# Minibinder changes against a phage DUF4183 protein

The target was a DUF4183 domain-containing protein from an uncultured Caudovirales phage.

Target sequence: MAVFLSPFGGAGWQFFNNDGTVLWGGKIYTYAAGTNTPQATYTTSAGSIAHTNPIILNSAGRVSTGEIWLLSTSAYKFVLNTSADVLIATYDNVWGIGAAGGSEAITPIIYNATGTGSQTTFGLGSTPTNENLTNIYINGVYQQKNTYLLSGANLVFSTAPPVTSLIEVSFT

Starting binder: DEYDERFYAREILEFIARSMKALGLPASEEQIEGMLQQYALAFGEDDPEPSEDSIEELRELVEA

Predicted complex (target, then binder):
């Protein structure tokens, strides 16, 4: 079964509680995008052994096998909870890195910018082909897709990224 | 001793079985062993080998 690395929590990520402590025993629930239907994720690029659902974070706040691999043809919703099942965040419409809806992998375009504290519109230099294949990080923090929109070649944030913040956009 | 096969508490096997059922995963030995090992690794066990009793008990729970 073909799988791609998750841009959310995919390789060696460390997770934290909202107070900045390590998210020991944290839970990552995995669903088909836009639903509450459980959808398997996989421990390696072989796509043979599924993670539990929820995925349980170890004492270091990490995925114990190190990686989260997503079915190449499917989008996911992730729900990140504390060990006590208190909601931290939801990340919907997440695709594996390299997804194109076909058999060939796509090399994404990388855009970098610095937040100004007031600027909400950033020109990417080309028009993304599919907003669901766009992944945005601010200071390394993955951004929920409902916090921005794509309008032609423009990326428009709902809230201006902070001054000095490092914006990285991976898009097709 | 440290080479003994791991036995799992019933509550842990039930959690894993619910996860497998919810995901529609096959009750193959490979999948069952993988799920048990993932759980052990999350709690700091290094390269744990599940007991045959735990494997069979989990298979029964998934297939029930």
């Amino acid at each position: 079964m073909a799988v791609f690395l998750s841009p959310f929590g995919g390789a060696g990520w460390q997770f934290f509680n909202n107070d900045g402590t390590v998210l020991w025993g944290g839970k990552i629930y995995t669903y088909a995008a836009g639903t509450n239907t459980p959808q398997a994720t996989y421990t390696t690029s072989a796509g043979s052994i599924a993670h539990t659902n929820p995925i349980i974070l170890n004492s270091a706040g990490r995925v114990s096998t190190g990686e989260i691999w997503l079915l190449s043809t499917s989008a996911y919703k992730f729900v990140l909870n504390t060990s006590a099942d208190v909601l931290i965040a939801t990340y919907d419409n997440v695709w594996g890195i390299g997804a194109a809806g076909g058999s060939e992998a796509i090399t994404p375009i990388i855009y970098n910018a610095t937040g100004t504290g007031s600027q909400t519109t950033f020109g990417l230099g080309s028009t993304p082909t599919n907003e669901n294949l766009t992944n945005i990080y601010i200071n390394g923090v993955y951004q929920q897709k409902n916090t921005y929109l794509l309008s032609g070649a423009n990326l428009v944030f709902s809230t201006a990224p902070p001054v000095t913040s490092l914006i990285e956009v991976s898009f097709t | 001793d440290e080479y003994d096969e791991r036995f799992y508490a019933r509550e842990i096997l039930e959690f894993i079985a619910r996860s497998m059922k919810a995901l529609g995963l096959p009750a193959s030995e490979e999948q069952i062993e993988g799920m048990l090992q993932q759980y052990a690794l999350a709690f700091g066990e290094d390269d744990p080998e599940p007991s045959e009793d735990s494997i069979e008990e989990l298979r029964e729970l998934v297939e029930a």

All structures and effects on binding here are a prediction model's best guesses, and none was measured.

## Step 1: L25I+Q38L

Binder L25, in a loop, rested against target A50. Q38, in helix 2, lay against target H51 and hydrogen-bonded to it and to the backbone of A50 and T52.

When L25I+Q38L was introduced, the prediction was much looser binding. The variant had no reliable placement, so the starting design remained the parent sequence. Leucine cannot replace glutamine's side-chain hydrogen bonds, a likely cost, though L25I may have contributed.

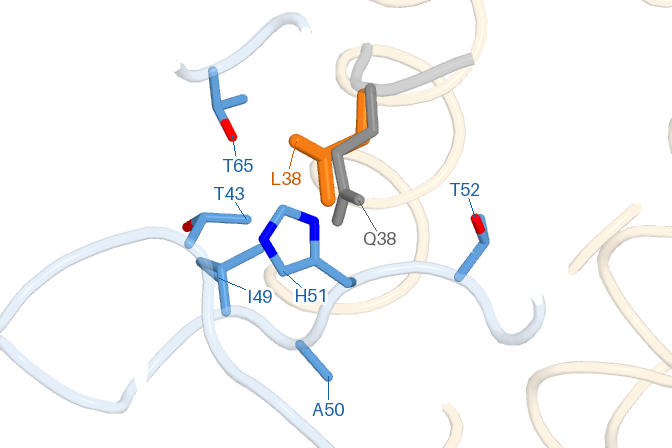
Q38L on the parent's pose near target A50, H51 and T52, with the old side chain gray, the new one orange and target residues blue. These views use one predicted model apiece and draw its polar contacts as dashes; the text goes by what most predictions agree on, which may be fewer bonds.

## Step 2: I12D+F43M

Binder I12, in helix 1, had no persistent target contact, while F43, in helix 2, only grazed target I56.

Versus the parent sequence, I12D+F43M was predicted to bind far better, and both changes were kept. M43 packed against I56, while D12 stayed off the interface. Flexible methionine may fit that branched hydrophobic side chain better than a rigid ring does, but an indirect effect of D12 could not be excluded.

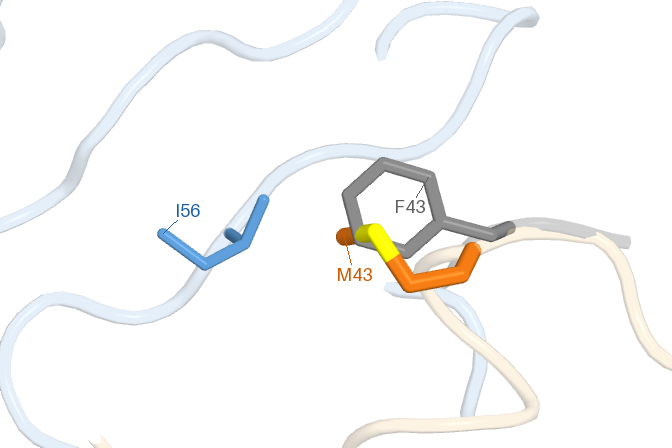
F43M beside target I56.

## Step 3: Q38K+A42V+M43L

In this parent, binder Q38 only brushed the target, around H51 and T52 among others. A42 and M43, also in helix 2, packed against target I56, and A42's backbone hydrogen-bonded to target S64.

The Q38K+A42V+M43L variant was thought to be much less able to bind. It found no dependable pose and was dropped. Branched side chains may have fitted poorly around I56, and lysine brought a charge toward an uncharged patch.

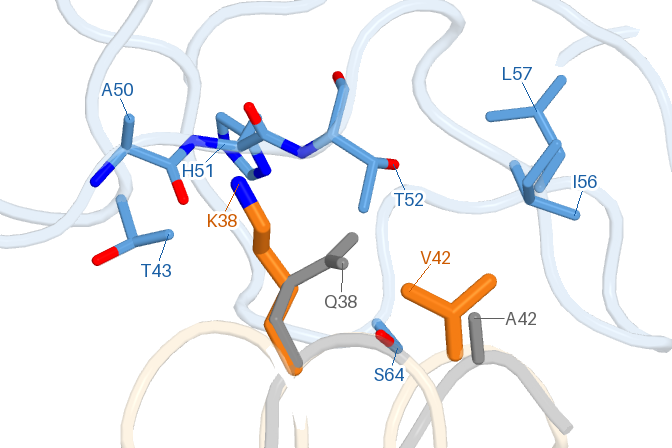
Q38K+A42V on the parent's pose near target H51, T52, I56 and S64.

## Step 4: Q31I+G34W+A42L

Along binder helix 2, Q31 lightly touched target S48, I49 and A50, and G34 grazed I49. A42 sat against target I56 and bonded to S64.

Adding Q31I+G34W+A42L was expected to make binding far weaker. The complex became uncertain, and the parent sequence stayed. Tryptophan and leucine in place of the smallest residues could have held the helix off the target.

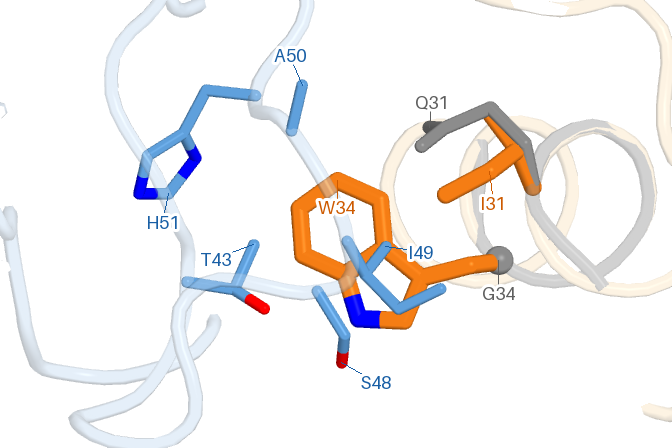
Q31I+G34W on the parent's pose near target S48, I49 and A50.

## Step 5: L25Y+Q31Y+A42F

Binder L25 leaned on target A50, Q31 skimmed target S48 through A50, and A42 met target I56 and S64.

The computed call for L25Y+Q31Y+A42F was that binding went sharply down. With no convincing pose, it was set aside. The aromatic rings may have needed more room than these sites offered.

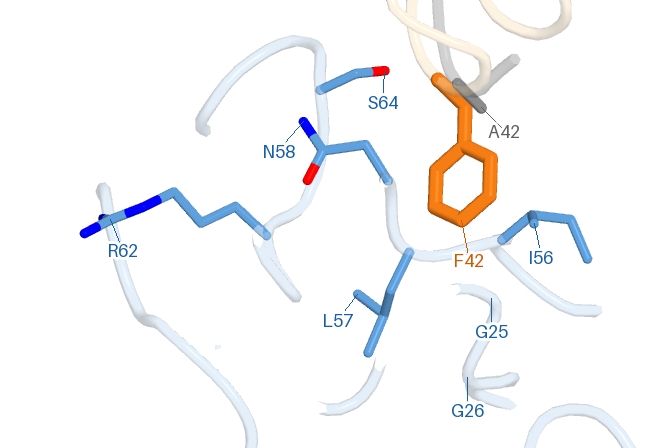
A42F on the parent's pose near target I56, N58 and S64.

## Step 6: E5N+R6Y+G24A

Binder E5, R6 and G24 all lay in loops, without lasting target contacts.

With E5N+R6Y+G24A introduced, the model gave tighter binding, and this became the parent sequence. The new residues made no lasting contacts either, leaving the gain unexplained by direct interactions. Alanine might have stiffened the loop between interface residues L23 and L25 of the binder.

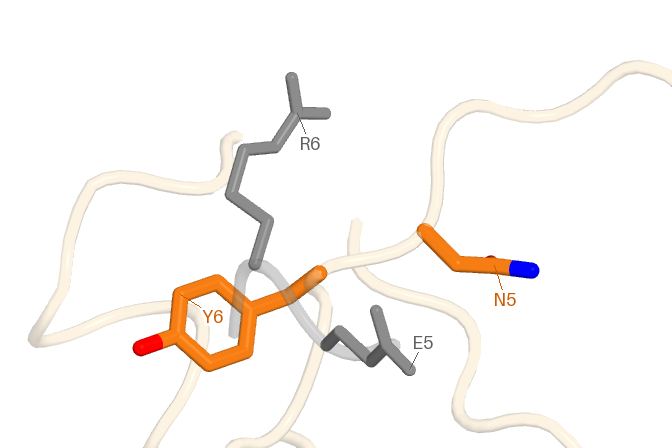
E5N+R6Y with the old binder laid onto the new pose, and no target residue close enough to draw.

## Step 7: L23W+Q31A+L41F

Binder L23, in helix 1, nestled against target P38, Q39, A40 and N53. Q31 hydrogen-bonded to the backbone of target S48 and A50 in this parent, and L41, in helix 2, brushed target N58, S64 and T65.

Against the parent sequence, L23W+Q31A+L41F was predicted to bind far worse. It could not be placed with confidence and was discarded. Tryptophan may have overfilled leucine's site, while alanine lacked the amide for Q31's bonds.

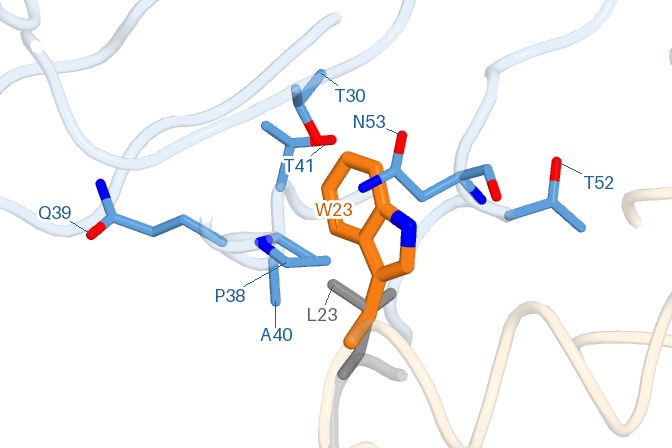
L23W on the parent's pose near target P38, Q39, A40 and N53.

## Step 8: G34I+M35T+L41H

In binder helix 2, M35 lay across target H51 and T52. G34 was in faint contact with target I49, as was L41 with target N58, S64 and T65.

The G34I+M35T+L41H variant was judged by the model to be much less able to bind. Its pose was unresolved, and it was not kept. Threonine probably lacked methionine's reach, and both threonine and isoleucine branch close to the backbone, which can strain a helix.

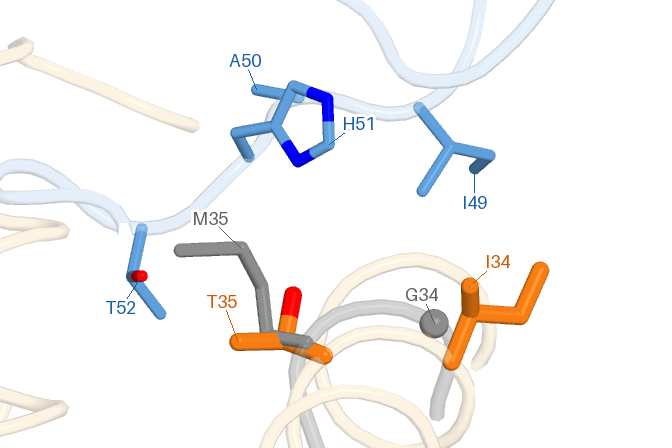
M35T+G34I near target I49, H51 and T52.

## Step 9: S19H+Q31V+A42S

Binder S19, in helix 1, touched target T52 and hydrogen-bonded to the N53 backbone. Q31 bonded to the backbone of target S48 and A50, and A42 rested on target I56.

Adding S19H+Q31V+A42S was expected to weaken binding greatly. No clear binding mode emerged, and the parent sequence stood. Histidine may have been too large for serine's spot, and valine's side chain could not hydrogen-bond as Q31 had.

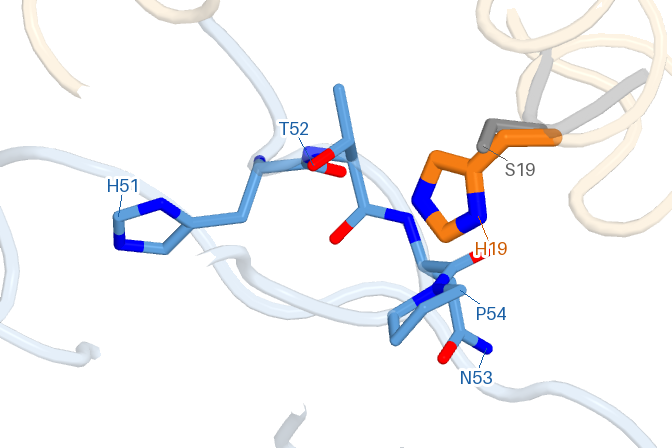
S19H on the parent's pose near target T52 and N53.

## Step 10: L23A+A42D

Binder L23 covered target P38, Q39, A40 and N53, while A42 contacted target I56.

For L23A+A42D, the call was a steep fall in predicted binding. The variant lacked a trustworthy pose and was dropped. Alanine presumably gave up much of leucine's packing, and aspartate put a charge beside hydrophobic I56. Either could have sufficed.

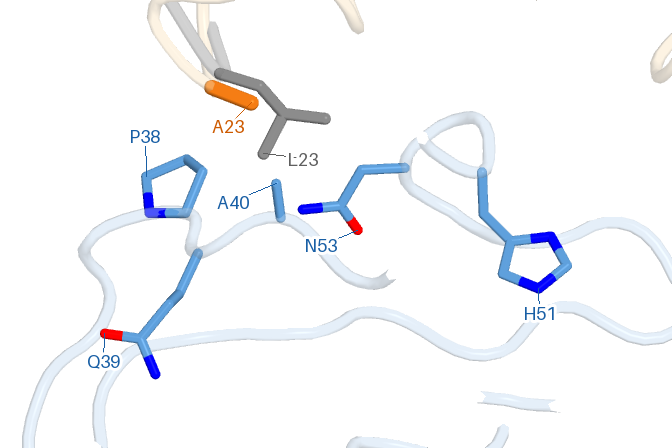
L23A near target P38, Q39, A40 and N53.

## Step 11: L25W+Q38T+A42T

Binder L25 contacted target A50, and A42 target I56. Q38 lay on target H51, again hydrogen-bonding to it and to the A50 and T52 backbone.

Introducing L25W+Q38T+A42T gave much looser modelled binding. The placement was doubtful, so nothing was carried forward. Threonine, though polar, was probably too short to reproduce Q38's bonds, and the other changes added bulk at existing contacts.

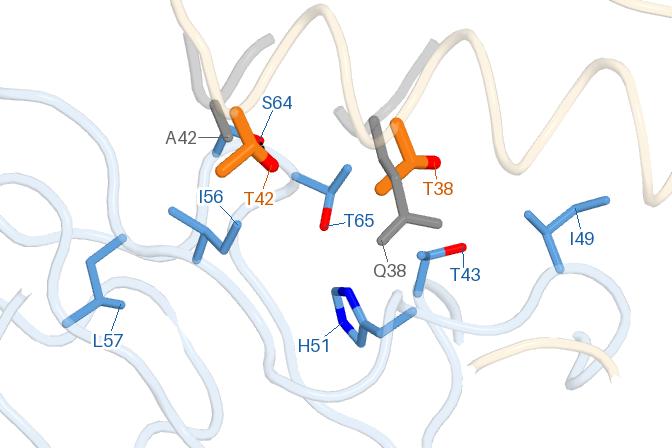
Q38T+A42T near target H51, I56 and S64.

## Step 12: A24G+Q31E+M43L

Binder A24 had no regular target contact. Q31 bonded to the backbone of target S48 and A50, and M43 packed against target I56.

Versus the parent sequence, A24G+Q31E+M43L was computed to bind far worse. It had no well-defined pose and was set aside. Glutamate keeps glutamine's shape but cannot donate a hydrogen bond to a backbone carbonyl, which may have mattered. Undoing G24A or losing methionine could also have been responsible.

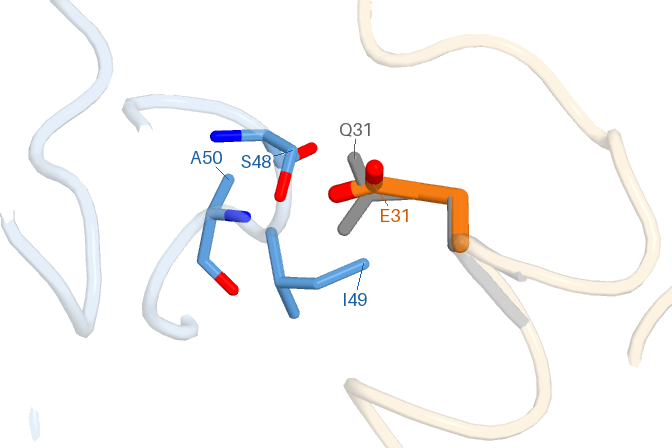
Q31E on the parent's pose near target S48, I49 and A50.

## Step 13: F7S+A9S+E49K

Binder F7, A9 and E49 were loop residues with no consistent target contact.

The F7S+A9S+E49K variant was thought to be better able to bind, and it became the parent sequence. The replacements also stayed clear of the target, so contacts did not account for the result. Fewer hydrophobic loop residues or a less negative charge might have helped indirectly.

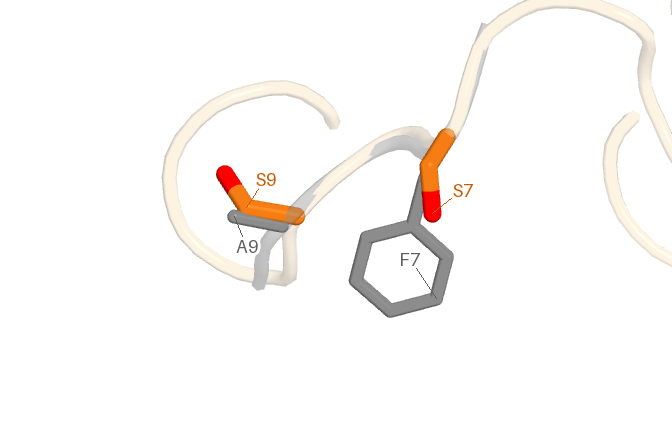
F7S+A9S, with no target residue near enough to draw.

## Step 14: Q31M+Q38Y+L41N

Binder Q31 now bonded only to the backbone of target A50. Q38 retained its bonds to target A50, H51 and T52, and L41 skimmed target S64 and T65.

Adding Q31M+Q38Y+L41N was expected to make binding much weaker. The model could not settle on a pose, and the changes were dropped. Losing both glutamine amides probably undid the hydrogen bonding along this target loop.

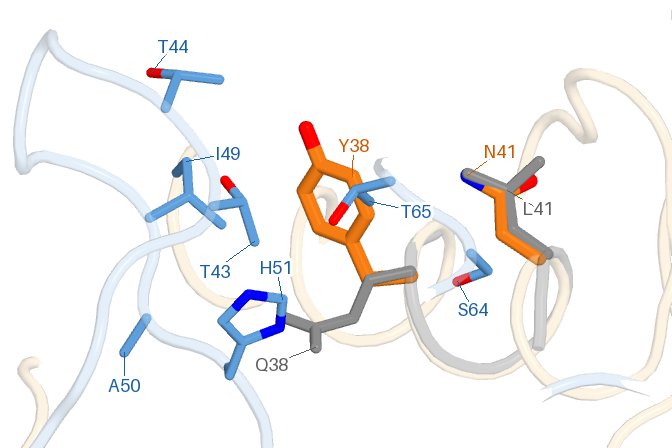
Q38Y+L41N on the parent's pose near target H51, S64 and T65.

## Step 15: L25V+Q38V+A42F

Binder L25 touched target A50, and Q38 bonded to target A50, H51 and T52. A42 sat on target I56, its backbone bonded to S64.

The prediction for L25V+Q38V+A42F was that binding dropped heavily. No credible complex formed, and the parent sequence stayed. Valine offered no polar group at position 38, and phenylalanine may have crowded I56.

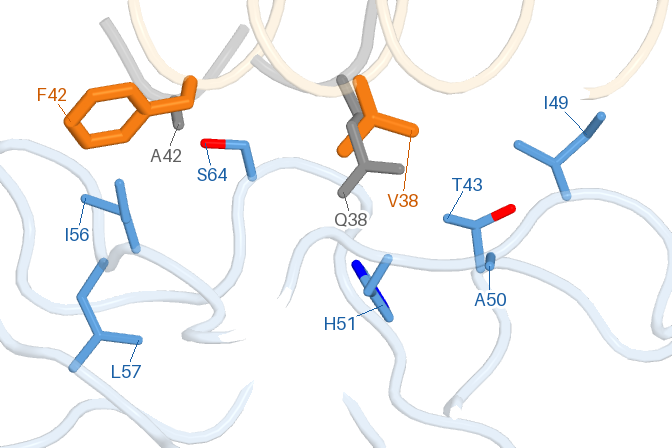
Q38V+A42F near target A50, H51, I56 and S64.

## Step 16: S19V+E30K

Binder S19 lay against target T52 and bonded to the N53 backbone. E30, in helix 2, packed against target I49.

Once S19V+E30K was introduced, predicted binding was far looser. The pose was unreliable, and the variant was discarded. Valine lacked serine's hydroxyl, a plausible cause, though reversing the charge at position 30 may also have counted.

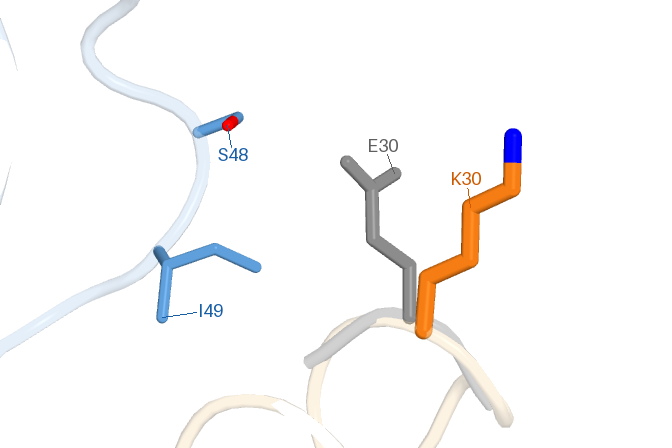
E30K on the parent's pose near target S48 and I49.

## What this target wants

The best design came from step 13 and carried E5N+R6Y+F7S+A9S+I12D+G24A+F43M+E49K. It had a confidently modelled interface and was predicted to bind far better than the start.

Final binder: DEYDNYSYSREDLEFIARSMKALALPASEEQIEGMLQQYALAMGEDDPKPSEDSIEELRELVEA

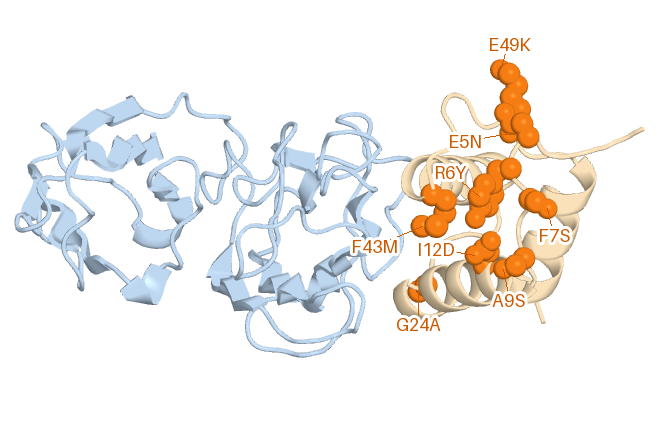
The final complex, with the target pale blue, the binder pale orange and side chains that differ from the start as orange spheres.

The predictions favored polar side chains that could reach the backbone of a target loop: binder Q31 to A50, Q38 to A50 and T52 (plus a bond to H51), and small S19 to N53.

Around these they favored closely fitted, mostly nonpolar packing. Binder F15 covered target T52, P54 and I56, and A22 met P38, though neither was varied. Binder L23 lay on target P38 through A40 and N53, L25 on A50, E30 on I49, and M35 on H51 and T52. At target I56, the preferred pairing was small A42, whose backbone also bonded to target S64, with flexible M43.

The predictions argued against replacing the glutamines or S19, putting anything larger than alanine at binder position 42, resizing L23, or adding bulk at L25 and G34. Because changes always came in groups, these preferences remained inferences. Every predicted gain left those residues in place, and apart from F43M, the retained changes lay outside the interface.